# Antibody Recognition of a Pectobacterium S4 Domain

The target is an S4 domain-containing protein from Pectobacterium: MGGYCWSVRKPLTLIDFCSQALADMSRSELRRLIRSGAVRVNTHKETDERAMINPEPGMLLWLGKHHRFIVR

The starting antibody Fv, numbered sequentially along each chain, is: VH: QVQLVQSGAEVKKPGASVKVSCKASGYTFTDHYMNWVRQAPGQGLEWMGNIDPEDGKTNYNEKFKNRVTMTRDTSTSTVYMELSSLRSEDTAVYYCARRSIIGLDYWGQGTLVTVSS VL: DIVMTQSPDSLAVSLGERATINCKSSQSLLKELIDVEKLTWYQQKPGQPPKLLIYWASNRHSGVPDRFSGSGSGTDFTLTISSLQAEDVAVYYCQNRLGNPKTFGGGTKVEIK

Structure prediction before any mutation:
């Protein structure tokens, strides 16, 4: 069988995911935004930085009212 | 009203060191990396590095790694950039700039450092 | 290091005419996980610090006039001023925001013809 490559997305904490996706933000800033309710996953406001999320293609990540990201 | 206020212009001799300060106000100081960018006369912008004011961790442009030190004082909301072993080509305006998710969204007024014999 | 190359080095444009500035990166600036082009444009007027204009290749920062637009993807990016005004005389810089060092392009000086 010739070589092939694929990846499996795994659940991770909200803070770890945000840190990977939003590398220009410090973890301190991300933690504060999460705890203050500025972060939404799809339509759900998540305030627990340790909440486990399962990132899938098409998932929406909101940061405040101005920044919307679509996971690929 | 985010403000970044830098220390005044400096004149240095080759081989000396300079320490430029940048005092932040109008936001939570520890939430944003502070960047340093310099601009030699008539030249473009050059990224020098940044510091996380929460824990003091730094990322330096390799060009400056052995000569630059960035520090912060959370009690005064101030970041410092020190450049040692100065040369004439270090003559430049040095800017501090706040990092946000969109880029460097607020900049200090700049500090002219002149290195001359 | 990601090398950012701007062209032209300078251009002169008549008032009310279109100015086009190009920026090329030595590698893709796409953050694939969130489908974001990590490219920022700055404007620097004489004697002033730079000012953020466009982020993520195409989004205008707050207070930036509609005549400024950004486009492009991957390695090729463009800043357009649709109708040049006198206050737009400046040097424009692109910046890589994908990886360290956060390198700048060499700048493009825009003047009135």
């Amino acid at each position: 069988m010739g070589g092939y490559c694929w990846s499996v997305r795994k659940p991770l904490t909200l803070i770890d995911f945000c840190s990977q996706a939003l590398a220009d933000m410090s973890r301190s800033e991300l933690r504060r935004l999460i705890r203050s309710g500025a972060v939404r996953v799809n339509t759900h406001k998540e305030t627990d930085e340790r909440a486990m999320i399962n990132p899938e293609p098409g998932m929406l990540l909101w940061l405040g009212k101005h920044h919307r990201f679509i996971v690929r | 009203q985010v403000q970044l206020v830098q220390s005044g212009a400096e004149v240095k001799k080759p081989g000396a060191s300079v320490k430029v300060s940048c005092k932040a106000s109008g936001y939570t100081f520890t939430d944003h990396y502070m960047n340093w960018v310099r601009q030699a006369p008539g030249q473009g912008l050059e990224w020098m590095g940044n510091i996380d004011p929460e824990d003091g961790k730094t990322n330096y442009n390799e060009k400056f790694k052995n000569r630059v030190t960035m520090t912060r004082d959370t009690s005064t909301s101030t970041v410092y950039m020190e450049l040692s072993s100065l040369r004439s080509e270090d003559t430049a305006v040095y800017y501090c700039a706040r990092r946000s998710i969109i880029g460097l969204d607020y900049w200090g007024q700049g500090t002219l450092v002149t290195v001359s014999s | 290091d990601i090398v950012m190359t701007q062209s032209p080095d300078s251009l002169a444009v008549s008032l009310g005419e279109r100015a086009t500035i190009n920026c090329k990166s030595s590698q893709s600036l796409l953050k694939e996980l969130i489908d974001v082009e990590k490219l920022t444009w700055y404007q620097q007027k004489p004697g002033q610090p730079p000012k953020l204009l466009i982020y993520w290749a195409s989004n205008r920062h707050s207070g930036v006039p509609d005549r400024f637009s950004g486009s492009g993807s991957g390695t090729d990016f463009t800043l357009t001023i649709s109708s040049l005004q006198a206050e737009d005389v400046a040097v424009y810089y692109c910046q890589n925001r994908l990886g360290n060092p956060k390198t700048f392009g060499g700048g493009t000086k825009v003047e009135i013809k």

All structures and outcomes here are computed, and none is confirmed by experiment.

## Light-chain contacts with H67, F69 and D24

The first mutant carries light-chain Y to I at position 55 and R to M at position 97. Swapping these in leaves a weaker predicted binder. Framework Y55 ordinarily rests against target H67, while R97 in CDR-L3 forms a salt bridge with target D24, which uncharged methionine cannot do. The mutant cannot be placed reliably, so neither loss can be singled out.

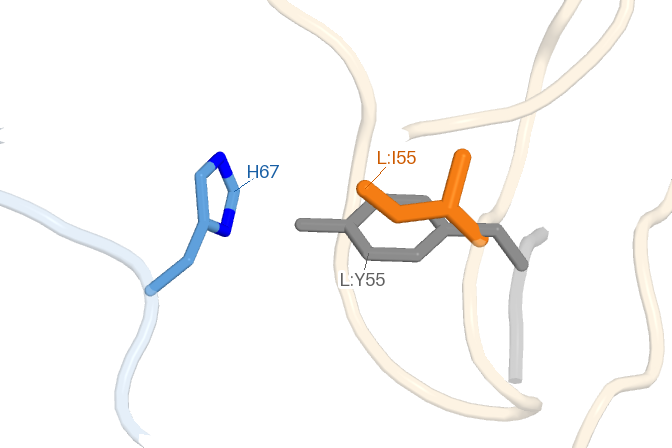
Light-chain Y55I beside target H67, with the old side chain gray, the new one orange and target residues blue. Throughout, dashed lines are the polar contacts of just the one model drawn; the description keeps to bonds found in a majority of the models.

A mutant with light-chain L to W at position 33 and W to E at position 56 behaves as a severely compromised binder in the prediction. L33 in CDR-L1 touches target A21, and W56 in CDR-L2 covers target H67 and F69. No convincing complex emerges; added bulk at one site or a charge facing rings at the other could be responsible.

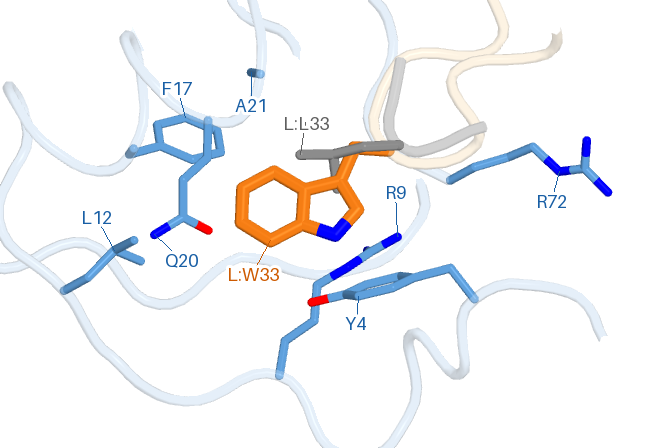
Light-chain L33W with target F17, Q20, A21 and R72.

## CDR-H3 and the loop around D24

For this binder, heavy-chain R to Q at position 99 with I to E at position 101 greatly helps predicted binding. Q99 keeps the arginine's hydrogen bond to the target D24 backbone and adds one to its side chain. I101 lies against target L22, M25, L63 and F69, whereas E101 retains only M25 and approaches the like-charged E29. Heavy-chain E54 also loses target S28. Glutamine therefore seems the likelier source of the gain, though it is not tested alone. This mutant becomes the working design.

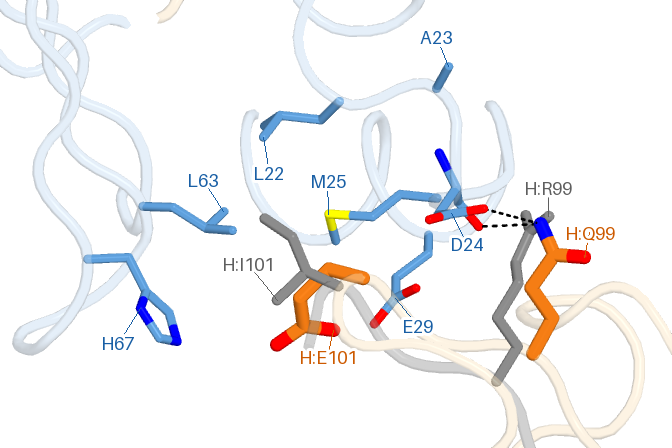
Heavy-chain R99Q and I101E with target L22, D24, M25, E29 and L63.

What heavy-chain Q to N at position 99 and light-chain R to Y at position 97 do is sharply reduce predicted binding. Both original residues engage target D24. Asparagine shortens the amide's reach and tyrosine removes the positive charge, either of which might explain why the model finds no dependable pose.

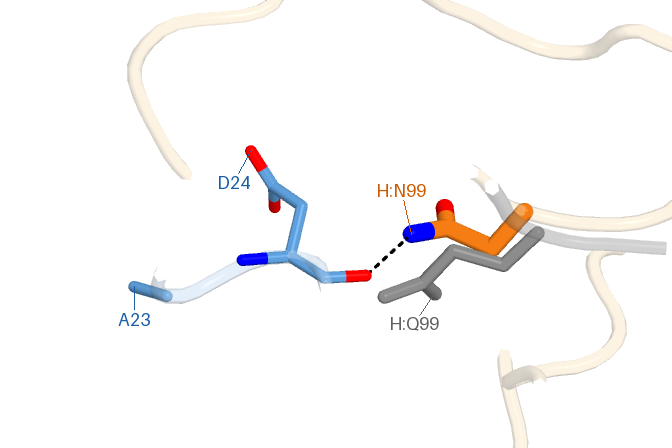
Heavy-chain Q99N with target A23 and D24.

## The helix from S28 to R32 and the light-chain loops

Taken together, heavy-chain D to S at position 31 and light-chain K to N at position 31 appear to strongly disfavor modelled binding. In the working design, D31 of CDR-H1 hydrogen-bonds to target S26 and S28, touches E29 and pairs with R32. Light-chain K31 bonds to the target Q20 backbone and touches A21. Both charges disappear, and the mutant's placement is uncertain.

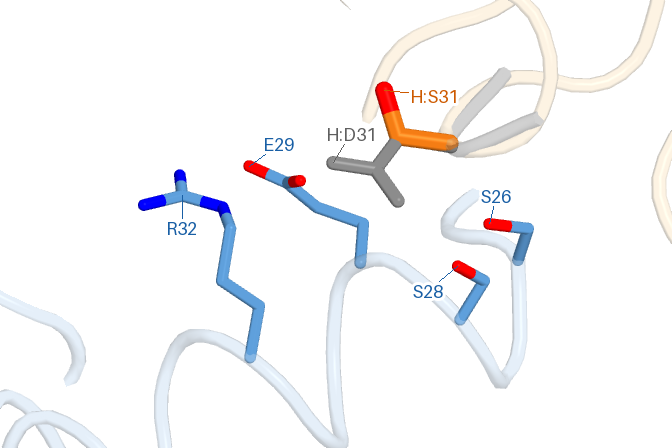
Heavy-chain D31S with target S26, S28, E29 and R32.

Swapping in heavy-chain T to L at position 30 and E to R at position 54 gives a weaker predicted binder. Position 30 only grazes the target either way. In CDR-H2, R54 gains a hydrogen bond to target S28 but forfeits the glutamate's salt bridge with target R31. A positive side chain probably suits this arginine-rich helix poorly.

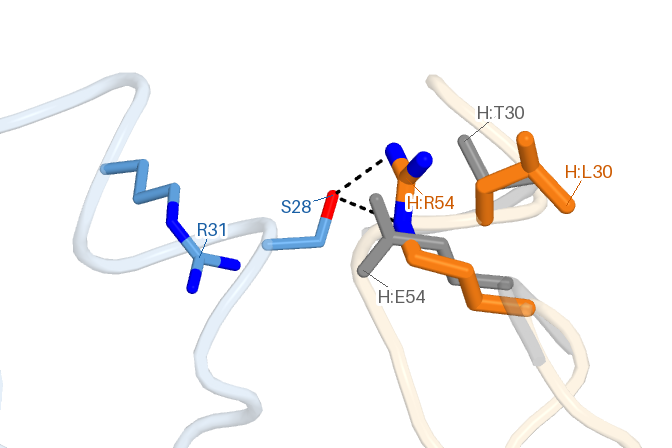
Heavy-chain T30L and E54R with target S28 and R31.

The mutant with heavy-chain H to K at position 32 and light-chain W to N at position 56 behaves, by computation, much like the working design. K32 turns a marginal contact into a salt bridge with target E29. However, N56 gives up the packing on target H67 and F69, and heavy-chain E54 loses its salt bridge. Gains and losses may cancel, and the edits are not kept.

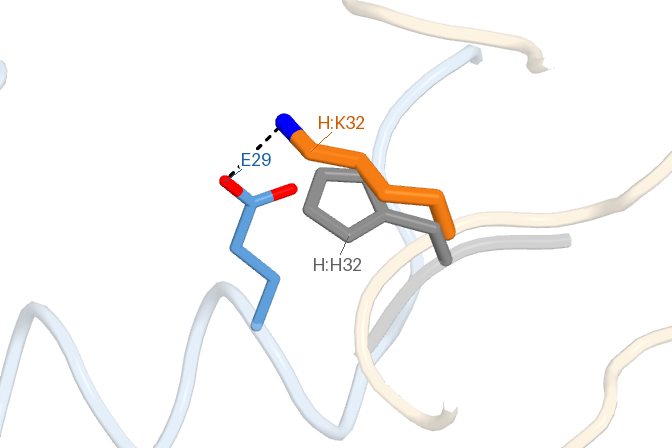
Heavy-chain H32K beside target E29.

## CDR-L1 and the target's C-terminus, with heavy-chain partners

For this binder, light-chain L to W at position 30 with I to V at position 34 hinders predicted binding. W30 reaches target R72, which leucine only brushes, and V34 keeps the isoleucine's partners, target A21 and F69. The smaller valine may fill that space less well, but the contacts do not explain the decline.

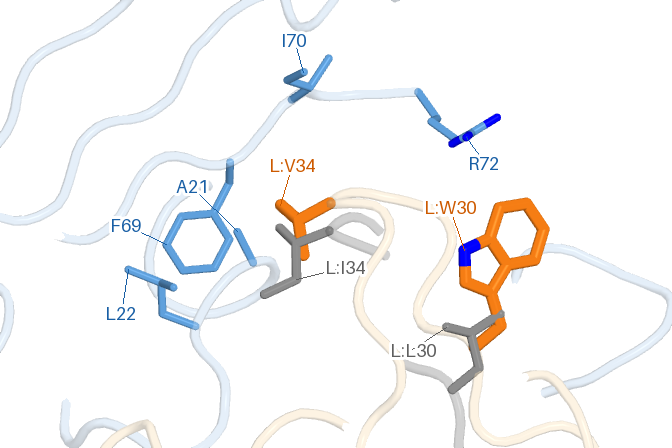
Light-chain L30W and I34V with target A21, F69 and R72.

What heavy-chain Y to D at position 33 and light-chain L to M at position 33 do is cut predicted binding steeply. Heavy-chain Y33 packs against target S26. Light-chain L33 now lies on target F17, Q20 and A21, with a backbone hydrogen bond to R72. No reliable pose remains. Exchanging a ring for a short acid is the more drastic edit, and so the likelier cause.

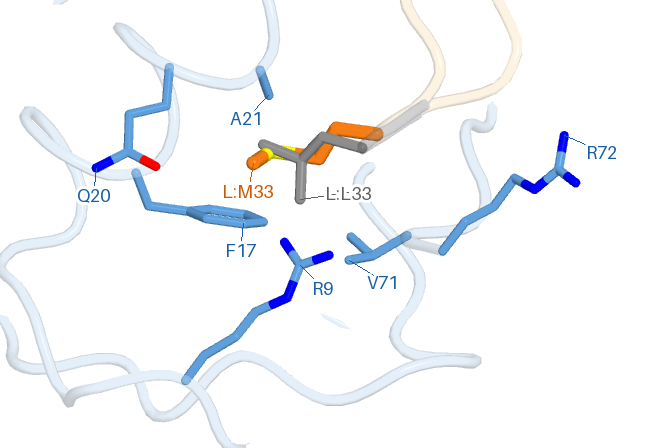
Light-chain L33M with target F17, Q20, A21 and R72.

As a pair, heavy-chain Q to H at position 99 and light-chain E to Y at position 32 appear to disfavor modelled binding heavily. E32 scarcely meets target C5 and R72, whereas Q99 holds target D24. A rigid ring may fail to reproduce the amide's hydrogen bonds, although the complex is too uncertain to show this.

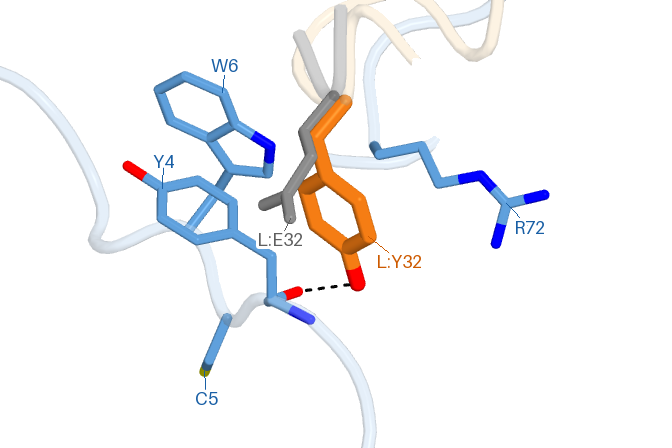
Light-chain E32Y with target Y4, C5, W6 and R72.

## Heavy-chain position 31 and the flanks of the interface

Swapping in heavy-chain D to R at position 31 and light-chain E to W at position 32 weakens predicted binding. The new arginine keeps the backbone hydrogen bond to target S26, but loses the bond to S28 and faces target R32 with a like charge. Light-chain W32 gains packing on target R72, apparently too little to compensate.

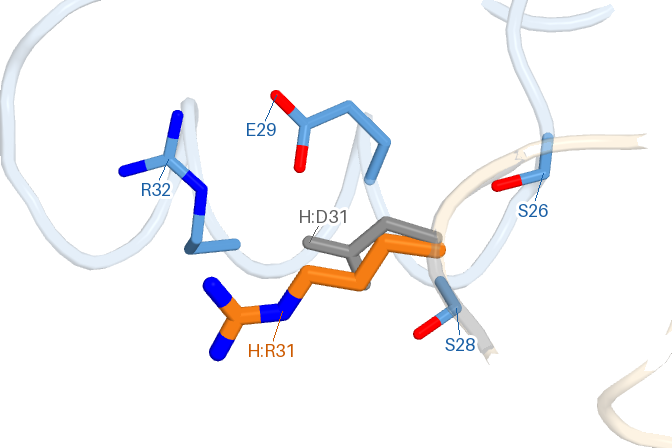
Heavy-chain D31R with target S26, S28, E29 and R32.

The mutant combining heavy-chain D to S at position 31 with light-chain L to Y at position 33 is modelled as a badly compromised binder. S31 loses both the target S28 hydrogen bond and the R32 salt bridge. Y33 trades target F17 for W6 and hydrogen-bonds to Q20, while its neighbors gain contacts with target I70 and R72. More contacts need not mean a better interface: the missing aspartate may outweigh them, or tyrosine may fit awkwardly.

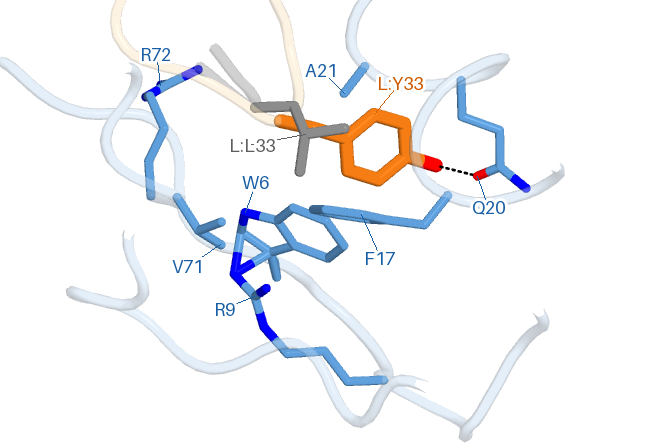
Light-chain L33Y with target W6, F17, Q20, A21 and R72.

For this binder, heavy-chain T to S at position 30 with light-chain E to T at position 32 is about neutral for predicted binding. Both positions only skim the target before and after, near S26 and S28 on one flank and R72 on the other. Such edge sites seem to tolerate small polar residues. The working design is unchanged.

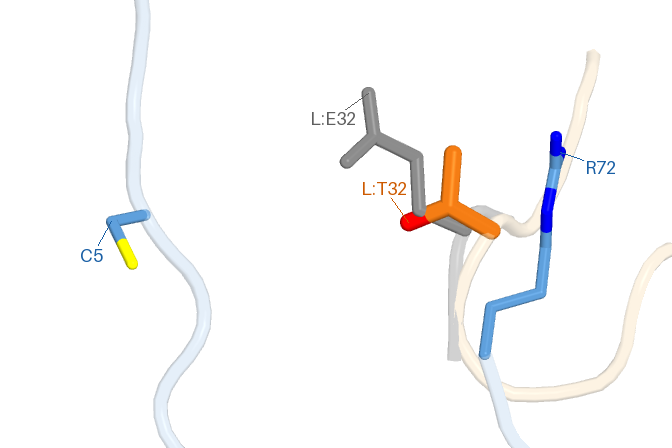
Light-chain E32T with target C5 and R72.

## The nonpolar patches and CDR-H1

What heavy-chain E to L at position 101 and light-chain L to M at position 33 do is boost predicted binding. L101 packs on target L22, M25 and H67, where glutamate holds only M25, and removes the like charge near E29. M33 preserves the leucine's contacts, suggesting that position 101 drives the gain and that heavy-chain Y33D drives the earlier loss involving M33. Both edits enter the working design.

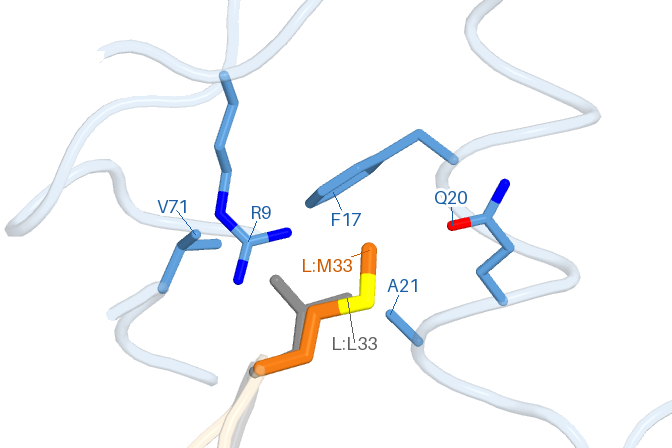
Light-chain L33M with target F17, Q20 and A21.

Taken together, heavy-chain D to G at position 31 and light-chain L to Y at position 30 appear to disfavor modelled binding. G31 retains only the backbone bond to target S26, and Y30 remains peripheral. Heavy-chain T30 and E54 pick up target S28, and L101 reaches F69, but light-chain M33 loses its bond to target R72. The absent carboxylate again offers a plausible explanation.

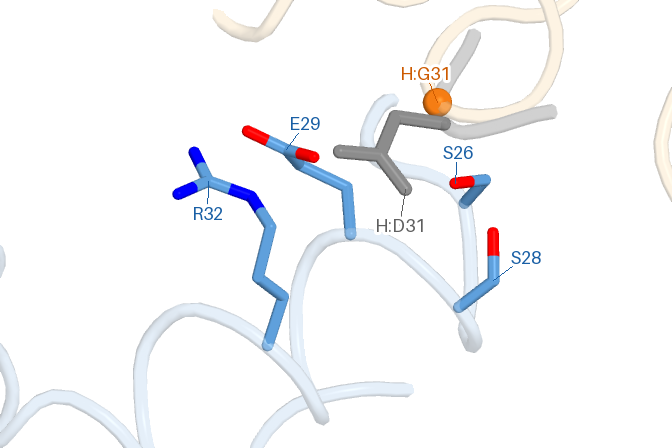
Heavy-chain D31G with target S26, S28, E29 and R32.

## What the target wants

The best design carries heavy-chain R99Q and I101L with light-chain L33M. It has a confidently modelled interface and is predicted to bind far better than the starting antibody.

Its sequence is: VH: QVQLVQSGAEVKKPGASVKVSCKASGYTFTDHYMNWVRQAPGQGLEWMGNIDPEDGKTNYNEKFKNRVTMTRDTSTSTVYMELSSLRSEDTAVYYCARQSLIGLDYWGQGTLVTVSS VL: DIVMTQSPDSLAVSLGERATINCKSSQSLLKEMIDVEKLTWYQQKPGQPPKLLIYWASNRHSGVPDRFSGSGSGTDFTLTISSLQAEDVAVYYCQNRLGNPKTFGGGTKVEIK

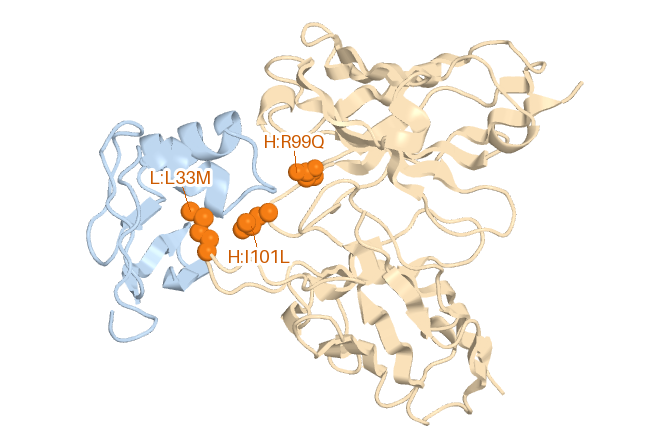
The final complex, with the target pale blue, the binder pale orange and side chains that differ from the start as orange spheres.

The predictions favor a binder that surrounds target D24 with heavy-chain Q99 and the positive light-chain K38 and R97. They favor acids at heavy-chain positions 31 and 54, facing target R32 and R31, and retention of heavy-chain Y33 against target S26. Heavy-chain position 101 does best with leucine against target L22, M25 and H67.

In the light chain, the favored arrangement places methionine or leucine at position 33 on target F17, Q20 and A21, with I34 and V36 on F69. K31 bonds to the target Q20 backbone and D35 pairs with target R72. W56 covers target H67 and F69, though its loss may be offset elsewhere.

Because every mutant carries paired edits, these preferences are inferences. The predictions argue against removing heavy-chain D31, putting positive charges opposite the helix arginines, disturbing the partners of target D24, and adding large rings at light-chain positions 30, 32 or 33.